An arginine on one strand of the target, a DUF3060 domain-containing protein from Mycolicibacterium, met a glutamate of the starting antibody Fv in a modelled salt bridge. All structures and binding effects described here came from computation rather than measurement.

Target sequence: MVAGLLTVPLAVGAPHAAAVNDDTHIVGTGVTQTLDCHGGTLFVNGSGNNITAFGTCWAVTVQGSSNTVIADTIINDVTAYGFNQTVIFHNGDPALIDVGHQLGLGNRLNKIP

Starting Fv: VH: QVQLQESGAEVMKPGASVKISCKATGYTVSDYFMEWVKQRPGHGLEWIGEIYIPQGFIYYNEKFKGKATFTADTSSNTAYMQLSSLTSEDSAVYYCAREDLAIDYWGQGTTLTVSS VL: DIELTQSPATLSVTPGDSVSLSCRASQSIGNNLHWYQQKSHESPRLLIKYADLLESGIPSRFSGSGSGTDFTLSINSVETEDFGMYFCQQSYYGPLTFGGGTKLEIK

Structure prediction before any mutation:
């Protein structure tokens, strides 16, 4: 499997966010990808992945190290496990949950309108 | 050893443009966000914006939209900021800086003087 | 924009004194507050990230505390090399902003 590649292309562009709860899973190292969350949760697991998520995500969860997610809209939460993760988003008012900080590790979770 | 080497001081006339370079050594410029910061006496430190090369992400502080333009050349491991339509308000020290959760490495600063 | 207000503007101390510098945010920023030192004619230098995490290579006499809106940088037993400017900076909500600074100077 190509790391971090979406395996649900048939759902792209069809469902409204409210009608479909499709989650997107990126698993890999050094994956660069642009996608639309379509109202679901984006999971990024691995290291050094660079994900651009336009549209609306219910949530964004990153796990590992040095992953960067730039999203348009996040509704419910941003959760970071591990360290050196970056999640930037432009719209929404999600809860920002930095689990890594509790372990003495840093992650960047920012709203930049 | 991470270092950010900025281009040298500039003296410019109003209305001109200037391009400040920021060459990174000890790391790959596309691996981290690059920040640009303006410092003037009496105005402290002002964030101009940031660039993240892998995703083509560029964000300008509203105060600097139309004034600053960020570019980068990965082959030379160098980031650039162009300032256009210079006025005396643009006279300042300009820093490039690496973001690794916080701004952990700063260039030496480029002094820009804009005078008639 | 999130405003960071640093106090005092100037702090005059004798080497060996212990000091605290204040940074107040105009709204809650969680722990997204960083501290920098800038000595005369030098670039800023990162001291503390995320309110209380000491940057590698920074002496242990520096420490940070606080969350939400009120943050403190503490220097235990100020040394002569510590005089200069201190800035706080937030990365919680764009645009990123800096405080106006506190000048630590010799009495």
């Amino acid at each position: 499997m190509v790391a971090g590649l979406l395996t649900v292309p048939l759902a792209v562009g069809a469902p409204h966010a409210a009608a479909v709860n499709d989650d997107t899973h990126i698993v890999g190292t050094g994956v660069t990808q642009t996608l639309d969350c379509h109202g679901g949760t984006l999971f990024v697991n691995g290291s050094g992945n660079n994900i651009t998520a336009f549209g609306t995500c219910w949530a964004v969860t990153v796990q590992g190290s040095s992953n960067t997610v730039i999203a348009d809209t996040i509704i419910n939460d941003v959760t970071a496990y591990g360290f050196n993760q970056t999640v930037i988003f432009h719209n929404g008012d999600p809860a920002l949950i930095d689990v890594g900080h509790q372990l003495g590790l840093g992650n960047r979770l920012n709203k930049i309108p | 050893q991470v270092q950010l080497q900025e281009s040298g001081a500039e003296v410019m006339k109003p209305g001109a443009s200037v391009k400040i370079s920021c060459k990174a050594t000890g790391y790959t410029v596309s691996d981290y966000f690059m920040e640009w910061v303006k410092q003037r006496p009496g105005h402290g430190l002002e964030w101009i914006g940031e660039i993240y090369i892998p995703q083509g992400f560029i964000y300008y502080n509203e105060k600097f939209k139309g004034k600053a333009t960020f570019t980068a050349d990965t082959s030379s491991n160098t980031a650039y900021m162009q300032l256009s339509s210079l006025t005396s308000e643009d006279s300042a020290v300009y820093y490039c800086a690496r973001e690794d959760l916080a701004i952990d490495y700063w260039g030496q600063g480029t002094t820009l003087t804009v005078s008639s | 924009d999130i405003e960071l207000t640093q106090s005092p503007a100037t702090l005059s101390v004798t080497p060996g004194d212990s000091v605290s510098l204040s940074c107040r945010a105009s709204q809650s920023i969680g722990n997204n507050l960083h501290w920098y030192q800038q000595k005369s004619h030098e670039s800023p230098r990162l001291l503390i990230k995320y309110a209380d995490l000491l940057e590698s290579g920074i002496p242990s006499r520096f420490s940070g505390s606080g969350s939400g809106t009120d943050f403190t940088l503490s220097i235990n037993s100020v040394e002569t090399e510590d005089f200069g400017m201190y800035f706080c900076q937030q990365s919680y909500y764009g645009p990123l902003t800096f405080g106006g600074g506190t000048k630590l100077e010799i009495k």

That arginine was R108, and its partner was VH E50. The site also included strand residues such as T68, I70 and I88, and the helical H101. Numbering is sequential along each chain. Antibody residues carry the prefix VH or VL, and unprefixed residues belong to the target. Each trial was compared with the template, the best design up to that point.

## Trial 1: VH F57E

VH F57E replaced a CDR-H2 phenylalanine that lay against I70 and I88. The change was computed to be strongly unfavorable, and the template was kept. The variant could not be placed reliably on the target, probably because a carboxylate is costly to bury against two isoleucines.

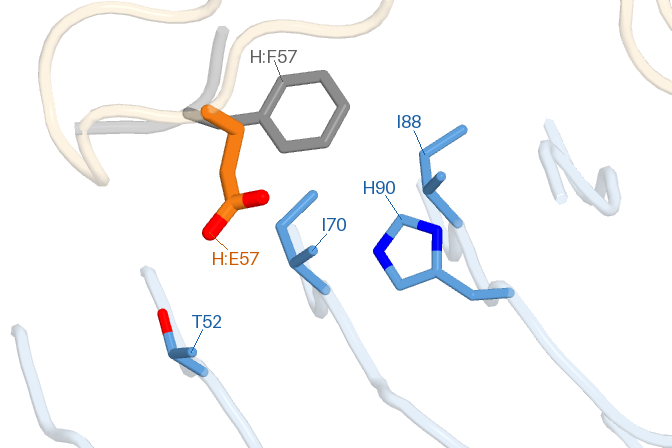
VH F57E is shown near T52, I70, I88 and H90, with the old side chain gray, the new one orange and target residues blue. Dashes in these pictures mark polar contacts in a single prediction; the discussion ignores those that don't recur across predictions.

## Trial 2: VL L53I and VL Y93L

VL L53I altered a CDR-L2 residue that grazed G104, and VL Y93L a CDR-L3 residue resting on K111. The pair was computed to be about neutral and was not adopted. VL I53 reached H101 and VL L93 touched K111 and P113, while VH L101 lost N84. These nonpolar contacts may simply have offset one another.

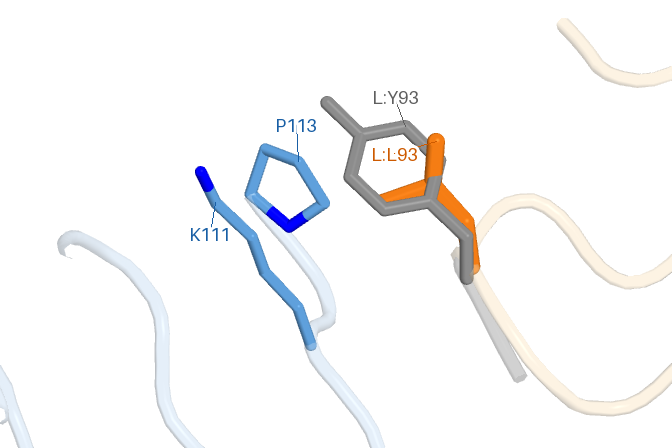
VL Y93L is shown with K111 and P113.

## Trial 3: VH Y52L and VL G94T

VH Y52L removed a CDR-H2 tyrosine that hydrogen-bonded to N50 and lay against N50 and T68. VL G94T replaced a CDR-L3 glycine that shared a backbone hydrogen bond with K111. Together they were computed to be highly unfavorable, so the template stood. No dependable binding mode emerged. Leucine lacks the tyrosine's hydroxyl, and threonine could crowd the backbone pairing, so either may have been responsible.

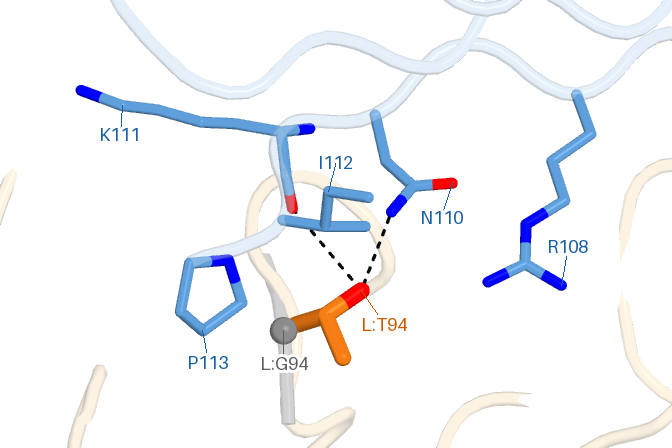
VL G94T is shown with R108 and N110 through P113.

## Trial 4: VL S91P

VL S91P changed a CDR-L3 serine whose backbone hydrogen-bonded to N110. Proline was computed to be favorable, and the variant became the template. The backbone bond survived, and VH E99 gained contact with R108. The proline ring may have held the loop in a shape suited to the target.

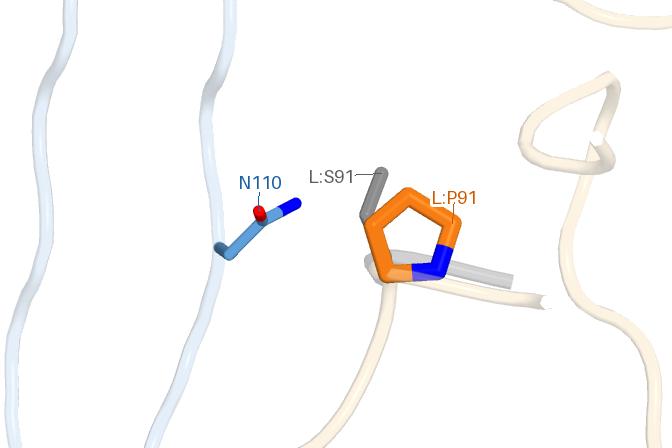
VL S91P is shown beside N110.

## Trial 5: VH Y52S and VL P91H

VH Y52S shortened the tyrosine, now hydrogen-bonded to both N50 and T68, and VL P91H replaced the proline bonded through its backbone to N110. The computed effect was strongly unfavorable, and both were discarded. The position of the variant on the target was uncertain. Both replacements of VH Y52 had removed its ring, suggesting that its reach mattered, although neither was tested alone.

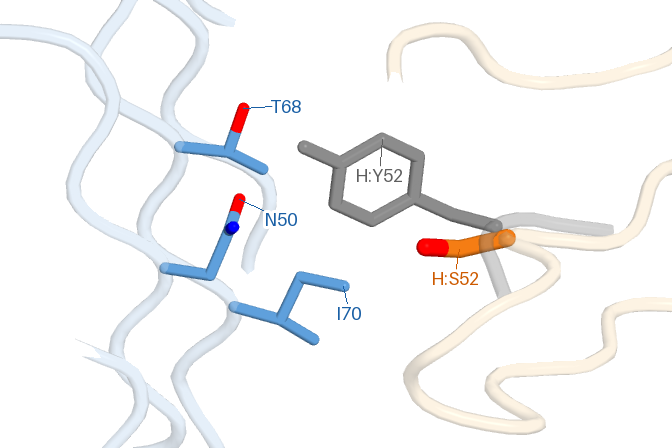
VH Y52S is shown with N50, T68 and I70, the variant laid onto the earlier design's pose.

## Trial 6: VH Q55S and VH E99D

VH Q55S replaced a CDR-H2 glutamine that touched N50 and I70 and hydrogen-bonded to T52 and the I51 backbone. VH E99D shortened a CDR-H3 glutamate that formed a salt bridge with R108. This combination was computed to be unfavorable and was dropped. VH S55 only brushed T52 and I70, and VH D99 scarcely reached R108. VH Y52 also lost its bond to T68, while VL Y50 gained G106. Both new side chains appeared too short for the original polar interactions.

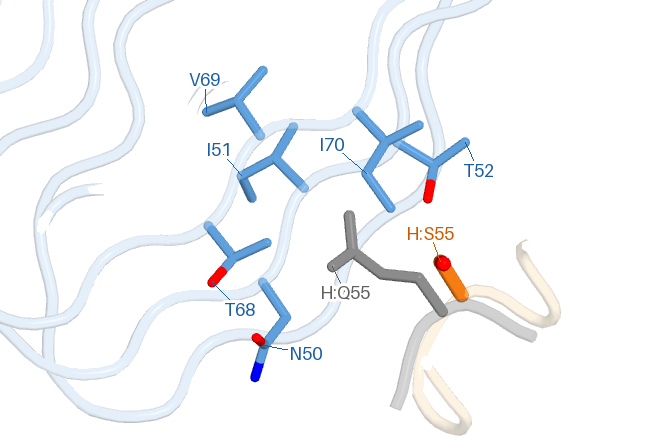
VH Q55S is shown with N50, I51, T52, T68, V69 and I70.

## Trial 7: VH F33E and VH F57Y

VH F33E placed a charge in CDR-H1, where phenylalanine covered T68, T86 and I88. VH F57Y added a hydroxyl to the ring contacting I70, I88 and H90. The pair was computed to be very unfavorable, leaving the template unchanged. No reliable complex was obtained. Burial of the glutamate was a plausible cause, but the tyrosine's share could not be separated.

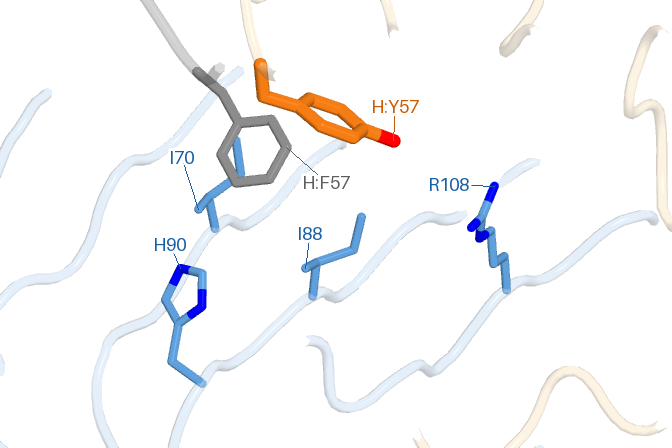
VH F57Y is shown with I70, I88, H90 and R108.

## Trial 8: VH P54K and VL L96W

VH P54K replaced a CDR-H2 proline touching N50, and VL L96W enlarged a CDR-L3 leucine that only just met R108. Computed to be favorable, the two changes entered the template. VH K54 kept the N50 contact and VL W96 settled against R108, although VH Y52 lost its bond to T68. An indole ring suits an arginine neighbor, but the trial did not isolate its contribution.

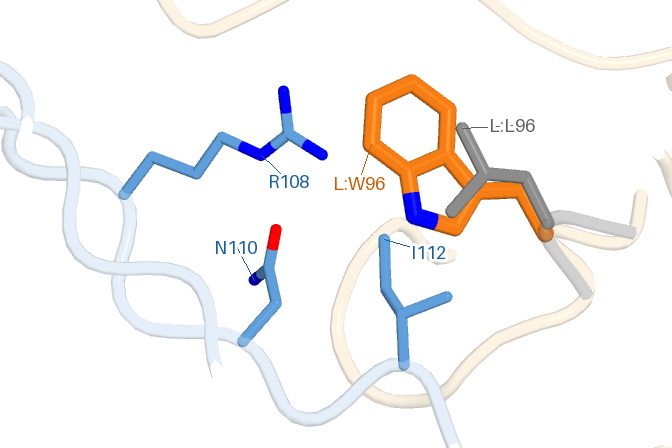
VL L96W is shown with R108, N110 and I112.

## Trial 9: VH Y59F and VL D52G

VH Y59F removed the hydroxyl from a CDR-H2 tyrosine lying on I112, and VL D52G removed a CDR-L2 side chain that grazed H101. The result was computed to be unfavorable, and neither was retained. VH F59 touched I112 and P113, but VL G52 made no lasting contact and VL L53 lost H101. Looser coverage of that histidine may have been the cost.

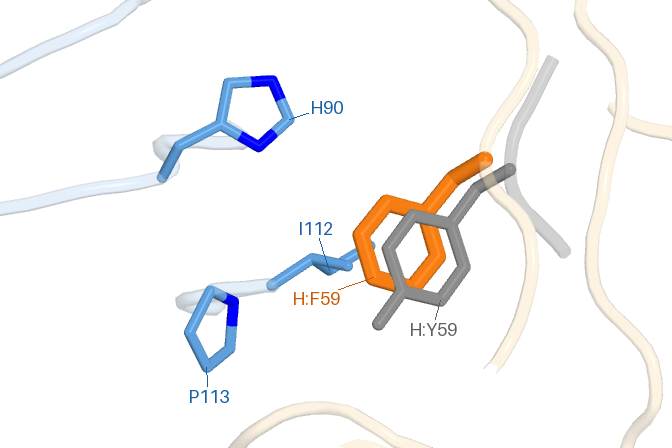
VH Y59F is shown with H90, I112 and P113.

## Trial 10: VL Y50N

VL Y50N replaced a CDR-L2 tyrosine that lay over G106 and N107 and hydrogen-bonded to the N107 backbone. The computed effect was essentially neutral, and the template kept its tyrosine. Asparagine preserved the bond but not the packing. Meanwhile VH L101 gained R108 and VL D52 bonded to H101, which may have compensated for the missing ring.

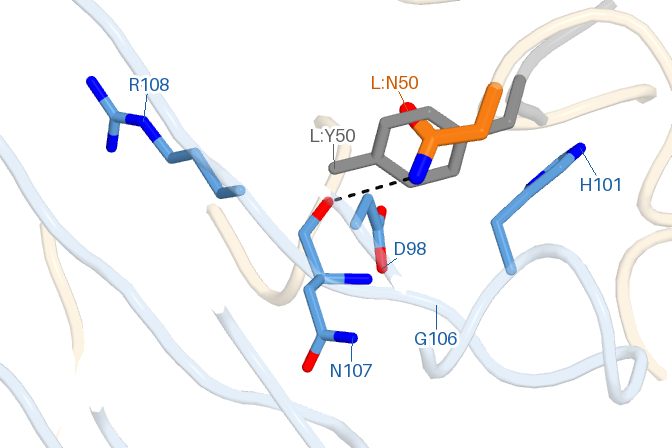
VL Y50N is shown with D98, H101, G106, N107 and R108.

## Trial 11: VL N31M and VL Y93E

VL N31M replaced a CDR-L1 asparagine that touched and hydrogen-bonded to H101. VL Y93E replaced the tyrosine against K111 and P113. Jointly they were computed to be favorable and were carried forward. VL M31 rested on H101, which now bonded to VL D52, and VL E93 kept both of the tyrosine's contacts. VL W96 shifted from R108 to N110 and I112, and VH Y52 lost its packing against N50. Glutamate may have complemented the charge of K111, but no salt bridge appeared, and neither change could be credited alone.

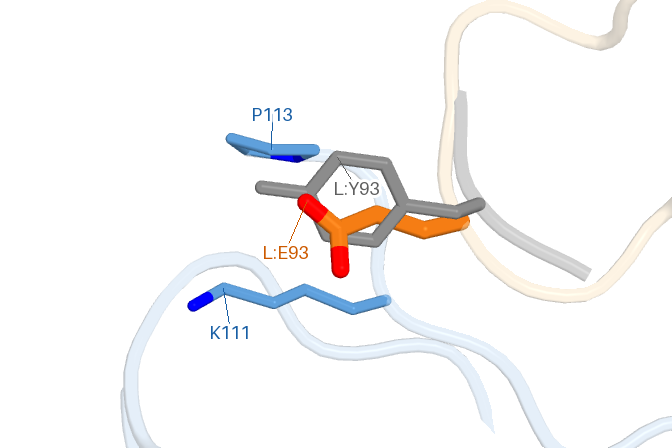
VL Y93E is shown with K111 and P113.

## Trial 12: VH F33W and VH L101F

VH F33W enlarged the ring over T68, T86 and I88, and VH L101F enlarged a CDR-H3 leucine contacting N84, G106, N107 and R108. The two were computed to be strongly unfavorable and were set aside. The model found no convincing placement, perhaps because one or both positions lacked room.

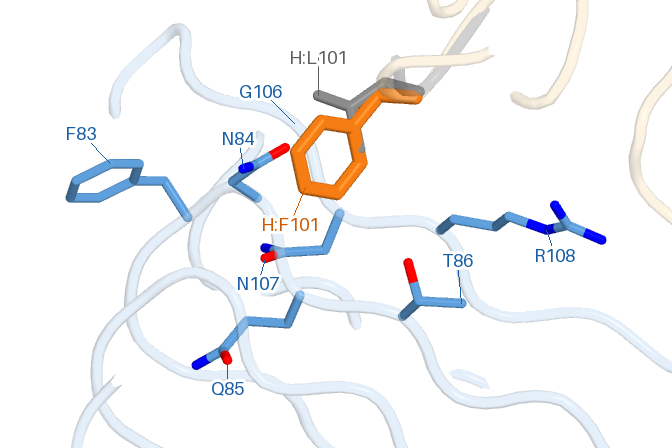
VH L101F is shown with F83 through T86 and G106 through R108, the variant laid onto the earlier design's pose.

## Trial 13: VH L101T

VH L101T put a smaller, polar residue in place of the leucine against N84, G106, N107 and R108. It was computed to be favorable and joined the template. Threonine kept all those contacts except G106. VL L53 gained L105, and VL W96 returned from N110 and I112 to R108. A compact side chain probably fitted this polar patch better, though threonine showed no hydrogen bond to it.

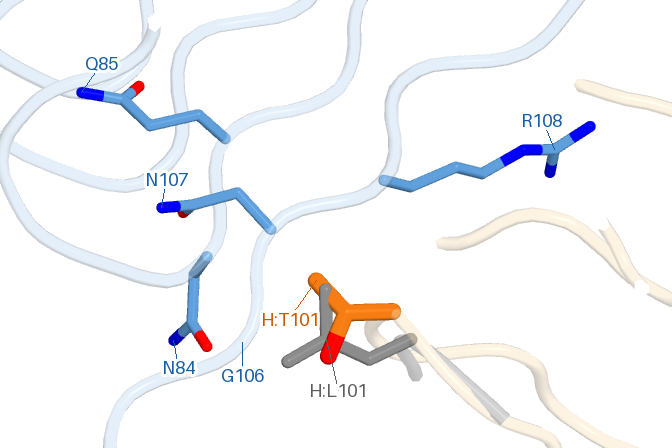
VH L101T is shown with N84, Q85, G106, N107 and R108.

## Trial 14: VH Q55S

VH Q55S, now alone, removed the glutamine that touched N50 and I70 and bonded to T52 and the I51 backbone. The change was computed to be strongly unfavorable, so glutamine stayed. Serine again made only glancing contact with T52 and I70, and VH T101 lost R108. Glutamine's length and amide thus appeared necessary to reach this strand.

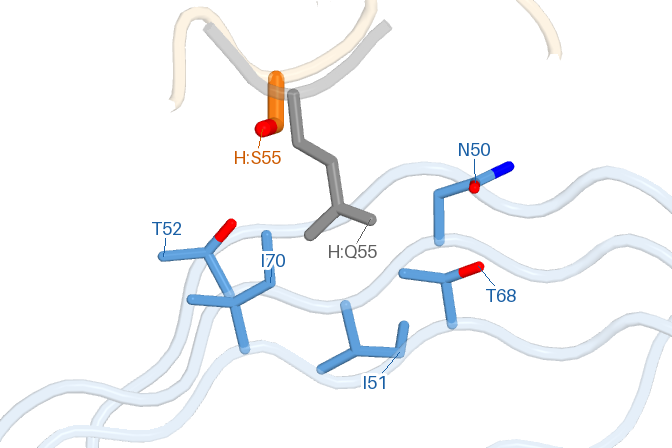
VH Q55S is shown with N50, I51, T52, T68 and I70.

## Trial 15: VH T101L and VL M31T

VH T101L restored leucine where threonine met N84, N107 and R108, and VL M31T replaced the methionine on H101. This pair was computed to be unfavorable, and the template held. Leucine regained G106, and VL T31 touched and hydrogen-bonded to H101, but VL Y50 lost G106 and VL L53 lost L105. Given trial 13, the leucine probably contributed, perhaps by displacing CDR-L2.

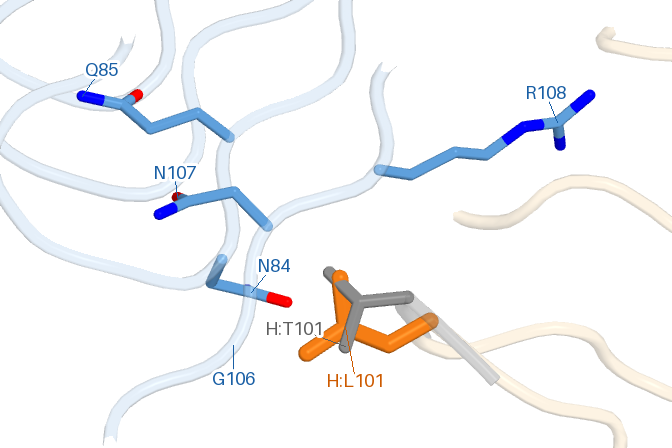
VH T101L is shown with N84, Q85, G106, N107 and R108.

## Final design and target preferences

The best design was the template from trial 13, carrying VH P54K, VH L101T, VL N31M, VL S91P, VL Y93E and VL L96W. It was computed to be far more favorable than the start, with a confidently predicted interface.

Final Fv: VH: QVQLQESGAEVMKPGASVKISCKATGYTVSDYFMEWVKQRPGHGLEWIGEIYIKQGFIYYNEKFKGKATFTADTSSNTAYMQLSSLTSEDSAVYYCAREDTAIDYWGQGTTLTVSS VL: DIELTQSPATLSVTPGDSVSLSCRASQSIGMNLHWYQQKSHESPRLLIKYADLLESGIPSRFSGSGSGTDFTLSINSVETEDFGMYFCQQPYEGPWTFGGGTKLEIK

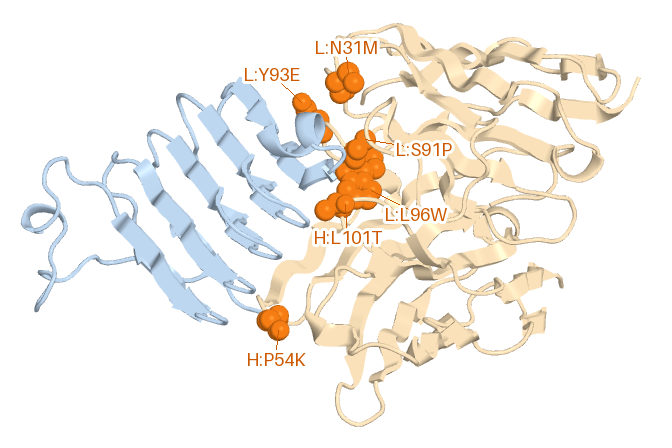
The final complex is shown with the target pale blue, the Fv pale orange and side chains that differ from the start as orange spheres.

The predictions favored phenylalanines at VH 33 and VH 57 over the patch formed by T68, I70, T86 and I88, with VH Y52 and the long amide of VH Q55 bonding to the strand from N50 to T52. R108 was best served by the glutamates VH E50 and VH E99, with VL W96 alongside and a compact threonine at VH 101. In CDR-L3, the preferred arrangement had proline at VL 91 and VL G94 pairing with the K111 backbone. H101 was met by VL M31, VL L53 and a hydrogen bond from VL D52, while VL 50 accepted tyrosine or asparagine.

The clearest predicted liabilities were a carboxylate at VH 57 and a short side chain at VH 55. Paired changes also argued, less directly, against removing the VH Y52 ring, shortening VH E99, stripping the VL D52 side chain, putting charge at VH 33, or adding bulk at VH 33, VH 101 or VL 94.